Interviewer: The surface this nanobody covers is a patch of loops, dotted with acidic residues, on a bacterial 4Fe-4S ferredoxin-type domain-containing protein.

The target sequence is: MVVITDECINCSACVDECENSAIYNAGEEFQLNGTTNAPLSEDYTFIVPELCTDCKSCIDVCAVSAIVEQ

The starting nanobody is: EVQLVESGGGLVQPGGSLRLSCAASGRTDNILSMGWYRQAPGKGRELVAGIDVRRGKTGYADSVKGRFTISRDNAKNTLYLQMNSLRPEDTAVYYCAFNILSYIDGRRRVPKYWGQGTLVTVSS

Modelled complex:
């Protein structure tokens, strides 16, 4: 499982990298099955678990190494 | 609408220093984060340093840690990058970018705005 830690600085590089569009900016509303949902975090970039396929391509684009496997 | 203008680039010898500035104008009241990126010829654009505005947290790419320092002047909406101990591999066009929380089409979104870039050349 891939998670974003509080080392994140909200640069948004990982948002564009995710081919499943599972990563959103802090405070951003997101779409899940056509329904608008409240942001899962107000503080830093977050992953929507239901949309994540655990491909891990986002880990390499994070320059501050805030994205880790659990 | 936000407009970003970088300045401070130039030619410098290895081991030298430069300070880049990024002046922001327009609507800057909801900045989530700020950053410096660079793009060397034939390469992709990469994050160099960033600031999470709300938490005050800074972050750096491993390649520049200990040499570059990001800072801001909140009163002037200006972002800075102090670059010390410059190396030829730091040669690139440097861009600033701001991520700004906005309400667009009834949704909270975070668009990213870019400057036009300033060239830094490190060469003997």
């Amino acid at each position: 499982m891939v998670v974003i830690t509080d080392e994140c600085i909200n640069c948004s590089a990982c948002v564009d990298e995710c081919e499943n569009s599972a990563i959103y900016n802090a405070g951003e509303e997101f779409q899940l099955n056509g329904t608008t949902n409240a942001p899962l975090s107000e503080d830093y970039t977050f992953i929507v678990p239901e949309l994540c396929t655990d491909c891990k391509s986002c880990i390499d684009v994070c320059a501050v190494s805030a994205i880790v496997e659990q | 609408e936000v407009q970003l203008v970088e300045s401070g680039g130039g030619l410098v010898q290895p081991g030298g220093s430069l300070r880049l500035s990024c002046a922001a104008s327009g609507r800057t009241d909801n900045i989530l984060s700020m950053g410096w990126y660079r793009q060397a010829p034939g390469k992709g654009r990469e994050l160099v340093a960033g600031i999470d505005v709300r938490r005050g947290k800074t972050g750096y790419a491993d390649s520049v840690k200990g040499r570059f320092t990001i800072s801001r002047d909140n009163a002037k909406n200006t972002l800075y990058l102090q670059m010390n101990s410059l190396r030829p591999e730091d040669t690139a066009v440097y861009y600033c970018a701001f991520n700004i929380l906005s309400y667009i089409d009834g949704r909270r979104r975070v668009p990213k705005y870019w400057g036009q870039g300033t060239l830094v050349t490190v060469s003997s």

How should we read each step?

Designer: Each is compared with the running best. The structures and every shift in binding are computed predictions, unconfirmed by measurement. Numbering runs sequentially along each chain, without an antibody scheme, and all mutations are in the binder.

Interviewer: What does S to R at position 102 do?

Designer: S102, in CDR3, has no stable contact with the target. The modelled interaction is essentially unchanged, so the starting design stays. Arginine finds no partner either.

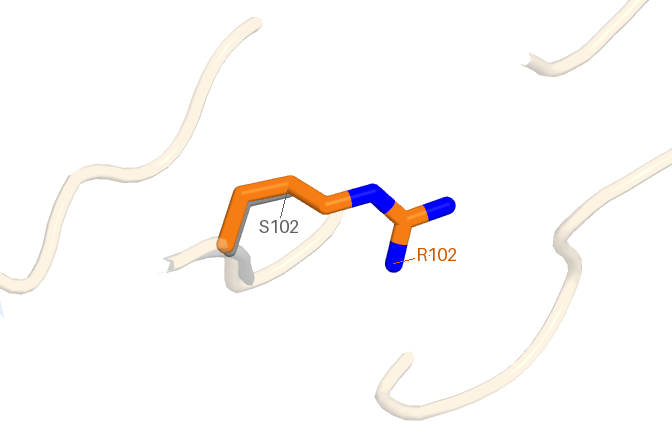
S to R at position 102, with no target residue close enough to draw; close-ups show old side chains gray, new ones orange and target residues blue. Throughout, dashed lines are the polar contacts of just the one model drawn; the text goes by what most predictions agree on, which may be fewer bonds.

Interviewer: And D to V at position 52, with V to K at 110?

Designer: D52, in CDR2, rests against target I9 and hydrogen-bonds to N10; V110, in CDR3, lies against target N25 and E28. The modelled interaction gets much weaker, and the pair is dropped. No reliable bound structure emerges to show which mutation is responsible.

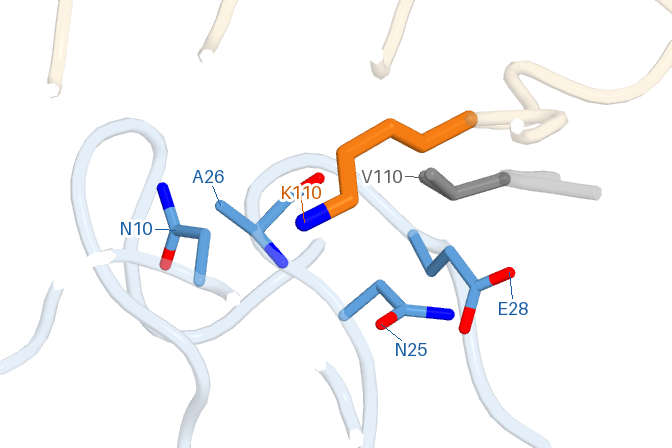
V to K at position 110, near target N25, A26 and E28.

Interviewer: What about D to N at position 52, with L to Y at 101?

Designer: D52 meets target I9 and N10, while L101, in CDR3, grazes target A26 and G27. The modelled interaction holds level, so neither is kept. N52 adds a hydrogen bond to the target backbone at C8, and Y101 at A26, but binder R55 and N99 lose backbone bonds, perhaps cancelling the gain.

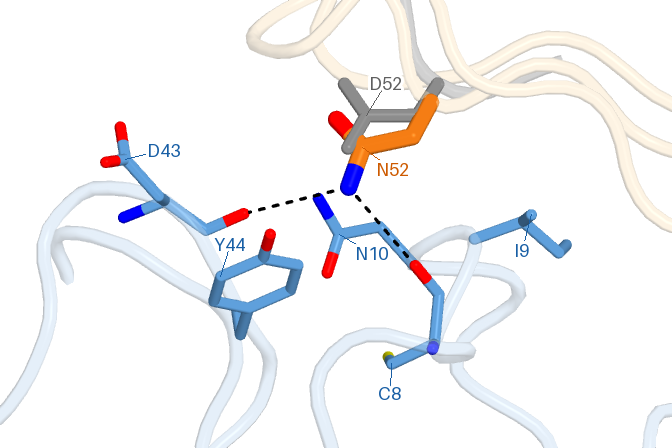
D to N at position 52, beside target C8, I9 and N10.

Interviewer: Next, S to M at position 33 and R to N at 108?

Designer: S33, in CDR1, bonds to the backbone of target N10. R108, in CDR3, contacts target G27 and E29 and forms a salt bridge with E42. The modelled interaction gets stronger, making this the running best. M33 spreads across target I9, N10 and C11, while N108 only brushes the target. Methionine's broader nonpolar contact may outweigh the lost salt bridge, though neither mutation is isolated.

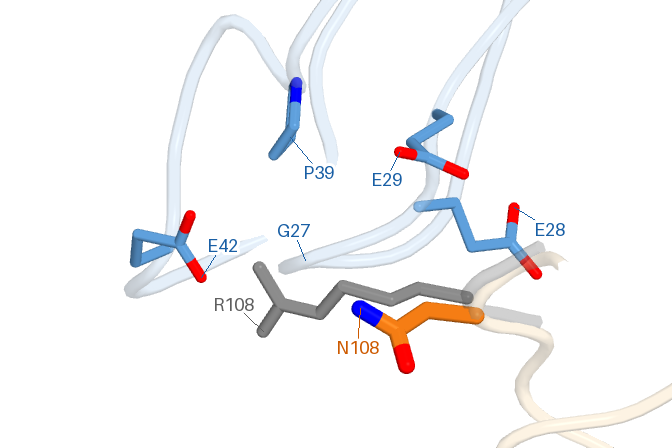
R to N at position 108, near target G27, E29 and E42.

Interviewer: How about R to T at position 55 and G to T at 59?

Designer: Both are in CDR2: R55 bonds to the target backbone at D6 and C8, and G59 skims target I9 and V64. The modelled interaction weakens, so both revert. T55 has no lasting contact. T59 presses against target I9 and V64, but binder framework residues Y37 and L47 lose contacts, possibly because the added bulk holds them away.

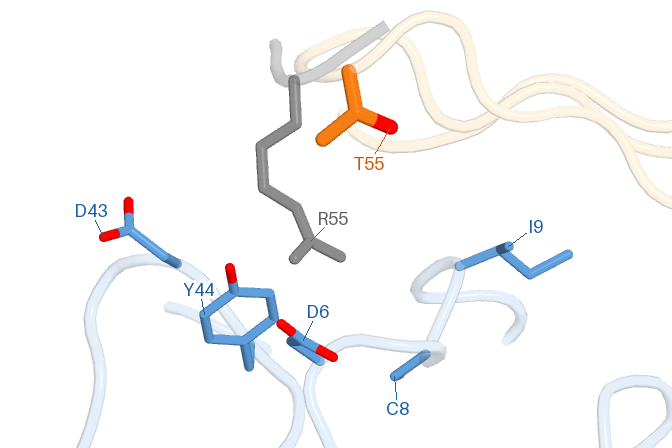
R to T at position 55, near target D6, C8 and Y44.

Interviewer: And L to I at position 32, with D to S at 52?

Designer: L32, in CDR1, lightly touches target N10 and A26, and D52 bonds to N10. This gives a weaker modelled interaction and is discarded. The binder shifts, and although I32 meets target N10, S52 lacks the hydrogen bond to it. Serine may be too short.

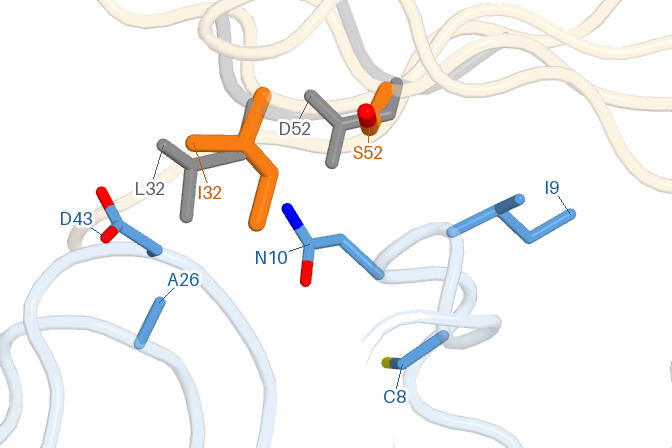
L to I at position 32 and D to S at 52, around target I9, N10 and A26.

Interviewer: What follows from R to L at position 107?

Designer: R107, in CDR3, just reaches target E29 and Q31. The modelled interaction stays about the same, and arginine remains. Leucine settles against target E29, probably too peripheral a contact to matter.

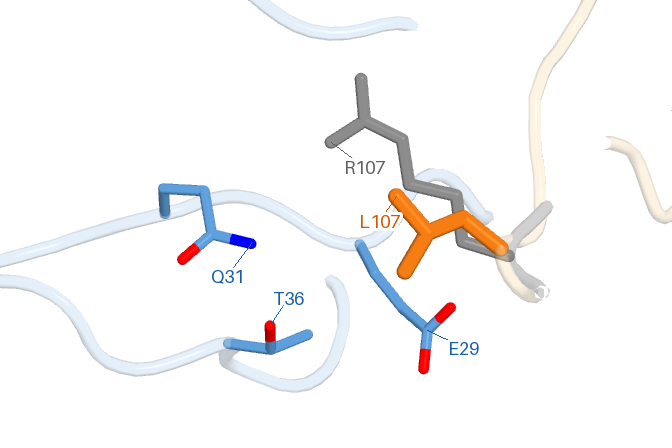
R to L at position 107, near target E29, Q31 and T36.

Interviewer: Then L to W at position 32 and T to R at 58?

Designer: L32 grazes target N10 and A26, and T58, in CDR2, grazes target I9. There is no real change in the modelled interaction, so neither carries forward. W32 makes fuller contact with the same partners, while R58 stays marginal. Hydrogen bonds lost from binder Y37 and N99 may offset that packing.

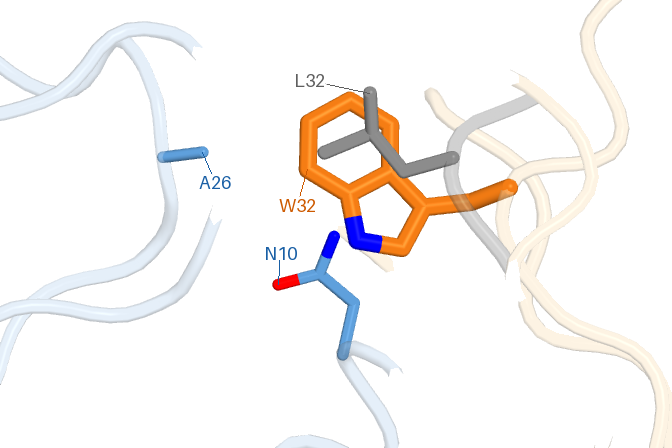
L to W at position 32, beside target N10 and A26.

Interviewer: What about M to R at position 33 and N to I at 99?

Designer: M33 covers target I9 through C11; N99, in CDR3, hydrogen-bonds to target N10 and S12. The modelled interaction becomes far weaker, and both revert. The binder has no dependable placement. Plausibly, burying a charge and removing a hydrogen-bonding side chain both cost something here.

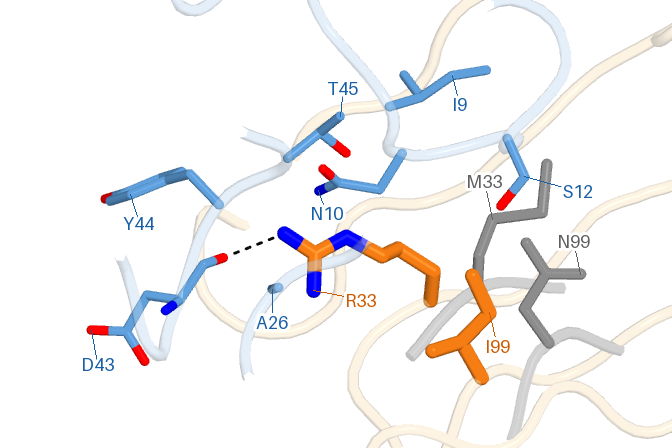
M to R at position 33 and N to I at 99, around target I9, N10 and S12.

Interviewer: And D to N at position 52 alone?

Designer: D52 still touches target I9 and bonds to N10. The modelled interaction strengthens, giving a new running best. N52 keeps those contacts and adds bonds to the target backbone at C8 and D43. The likely reason is that its amide can donate hydrogen bonds, which charged aspartate cannot, and brings no negative charge to an acidic surface.

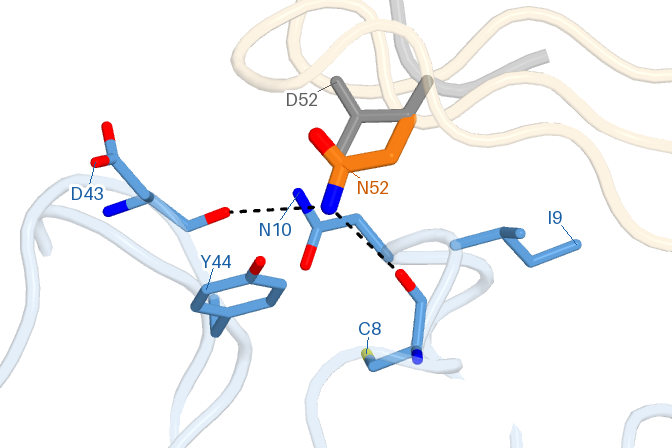
D to N at position 52, among target C8, I9, N10 and D43.

Interviewer: How do G to Q at position 50 and K to H at 57 fare?

Designer: In CDR2, G50 skims target I9, and K57 forms a salt bridge with target E7. A much weaker modelled interaction rules out the pair. No trustworthy arrangement is predicted, but glutamine may crowd the interface, and mostly neutral histidine would be a poor replacement for lysine's charge.

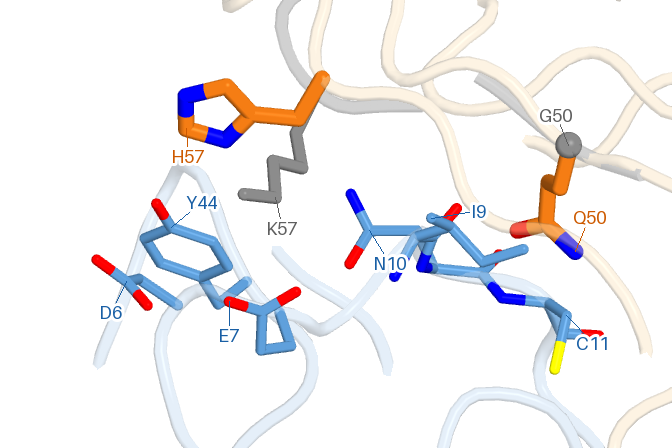
G to Q at position 50 and K to H at 57, laid onto the earlier design's pose near target E7 and I9.

Interviewer: And N to I at position 52, with K to E at 57?

Designer: N52 bonds to target C8, N10 and D43, and K57 pairs with target E7. The modelled interaction gets far weaker, so the running best stands. The new contacts are uncertain, but isoleucine's side chain cannot hydrogen-bond, and glutamate would probably repel target E7.

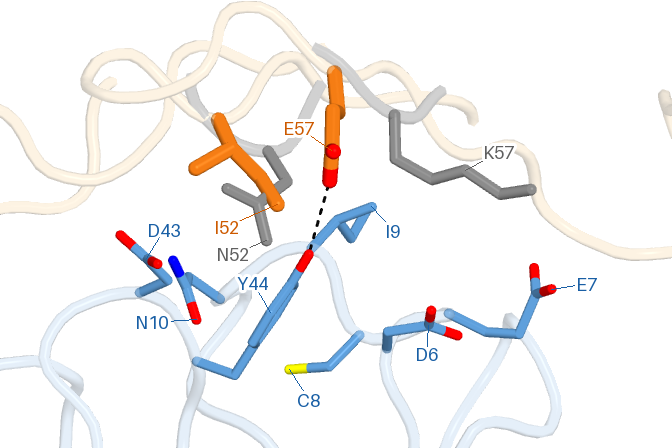
N to I at position 52 and K to E at 57, near target E7, C8 and N10.

Interviewer: What of N to H at position 52 and N to R at 108?

Designer: N52 has those same bonds, and N108 now bonds to target G27 and E29. The modelled interaction weakens sharply, and neither is kept. H52 retains bonds to target N10 and D43 but loses C8, while R108 merely brushes target S12 and N25. Either larger side chain might fit poorly.

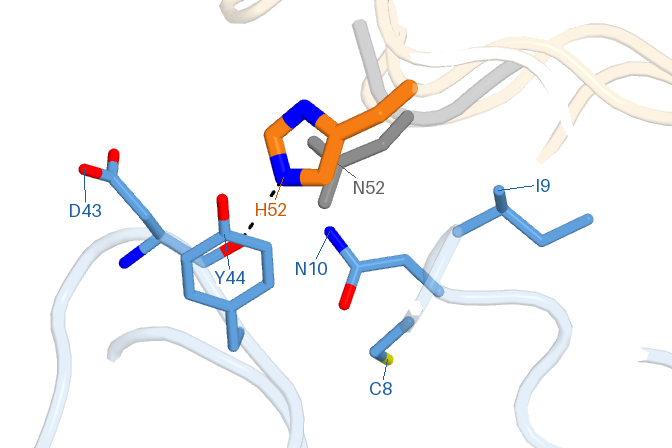
N to H at position 52, among target C8, N10, D43 and Y44.

Interviewer: Next, M to F at position 33 and M to E at 34?

Designer: M33 lies over target I9, N10 and C11; its CDR1 neighbour M34 has no regular target contact. The modelled interaction gets stronger, and both join the running best. F33 covers the same residues, E34 stays unengaged, and binder N99 gains a bond to the backbone of target C11. The rigid ring may fit more snugly, though an indirect effect of E34 is possible.

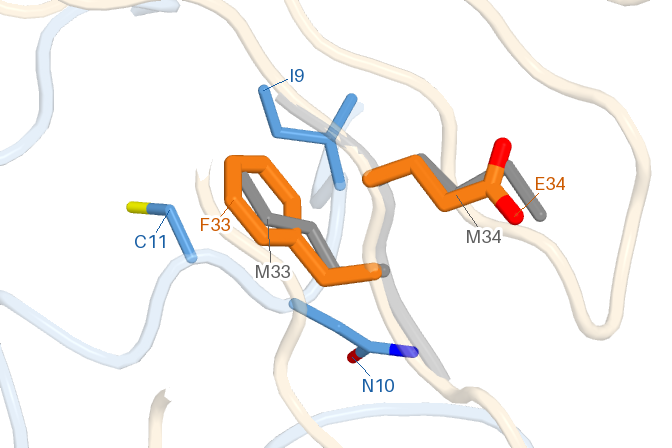
M to F at position 33 and M to E at 34, with target I9, N10 and C11.

Interviewer: And R to V at position 55, with S to L at 102?

Designer: R55 now leans on target D43 and Y44, with a salt bridge to D43; S102 has no steady partner. The result is a stronger modelled interaction and a new running best. V55 keeps the packing without the salt bridge, and L102 remains unengaged. The contacts don't explain this gain.

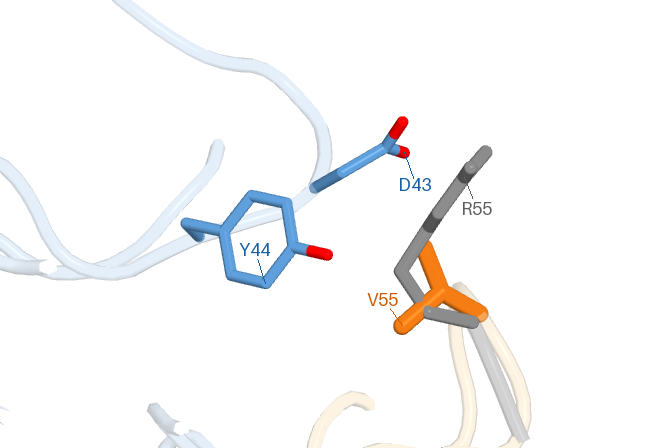
R to V at position 55, beside target D43 and Y44.

Interviewer: What about L to K at position 32 and F to L at 33?

Designer: L32 touches target A26 and bonds through its backbone to N10; F33 covers target I9 through C11. The modelled interaction is much weaker, so both revert. With no reliable structure, I can only suggest that lysine suits a nonpolar contact poorly, or that leucine covers less than the ring.

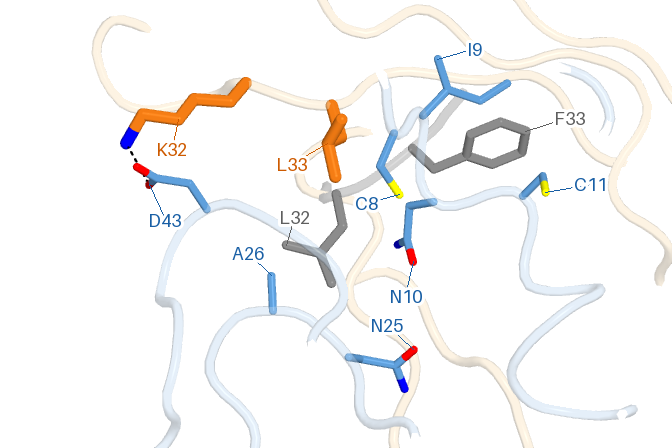
L to K at position 32 and F to L at 33, near target I9, N10, C11 and A26.

Interviewer: And F to S at position 33, with N to D at 52?

Designer: This restores starting residues where F33 covers target I9 through C11 and N52 bonds to target C8, N10 and D43. The modelled interaction gets far weaker, and the reversal is dropped. S33 reaches only target N10, and D52 lacks the bonds to target C8 and D43. Binder Y37 and L47 regain contact with target C11, apparently without compensating.

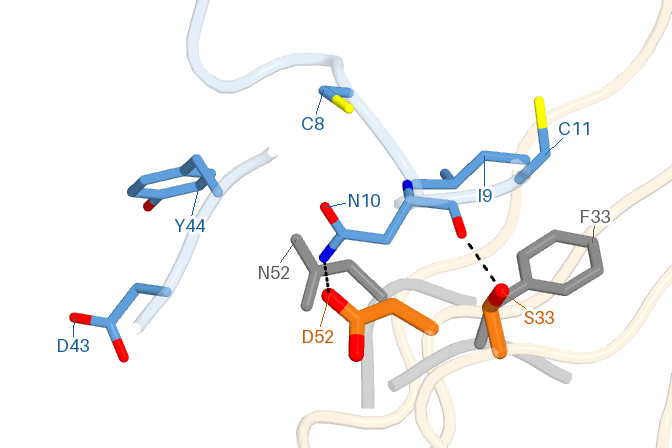
F to S at position 33 and N to D at 52, around target C8, I9, N10, C11 and D43.

Interviewer: Which design is best overall?

Designer: The one carrying F33, E34, N52, V55, L102 and N108. Its modelled interaction is much stronger than the starting design's, and its interface is confidently predicted.

Its sequence is: EVQLVESGGGLVQPGGSLRLSCAASGRTDNILFEGWYRQAPGKGRELVAGINVRVGKTGYADSVKGRFTISRDNAKNTLYLQMNSLRPEDTAVYYCAFNILLYIDGRNRVPKYWGQGTLVTVSS

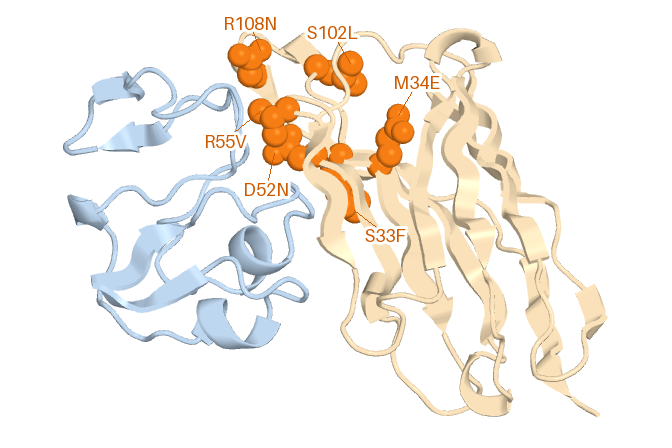
The whole final complex, with the target pale blue, the binder pale orange and side chains that differ from the start as orange spheres.

Interviewer: So what does this target want from a binder?

Designer: The predictions favor a close grip on the target loop from E7 to S12. The clearest preference is asparagine at binder position 52, bonding to exposed target backbone. Paired mutations suggest a large nonpolar side chain at 33, phenylalanine or methionine, over target I9 through C11. They also support keeping binder K57 opposite target E7, N99 bonding to target N10 and S12, and V110 against target N25 and E28. Valine serves at binder position 55 and asparagine at 108, so not every nearby acid needs a salt bridge.

The predictions disfavor combinations that put charge at binder position 33, strip hydrogen bonds from 52 or 99, remove the positive charge at 57, or enlarge the glycines at 50 and 59.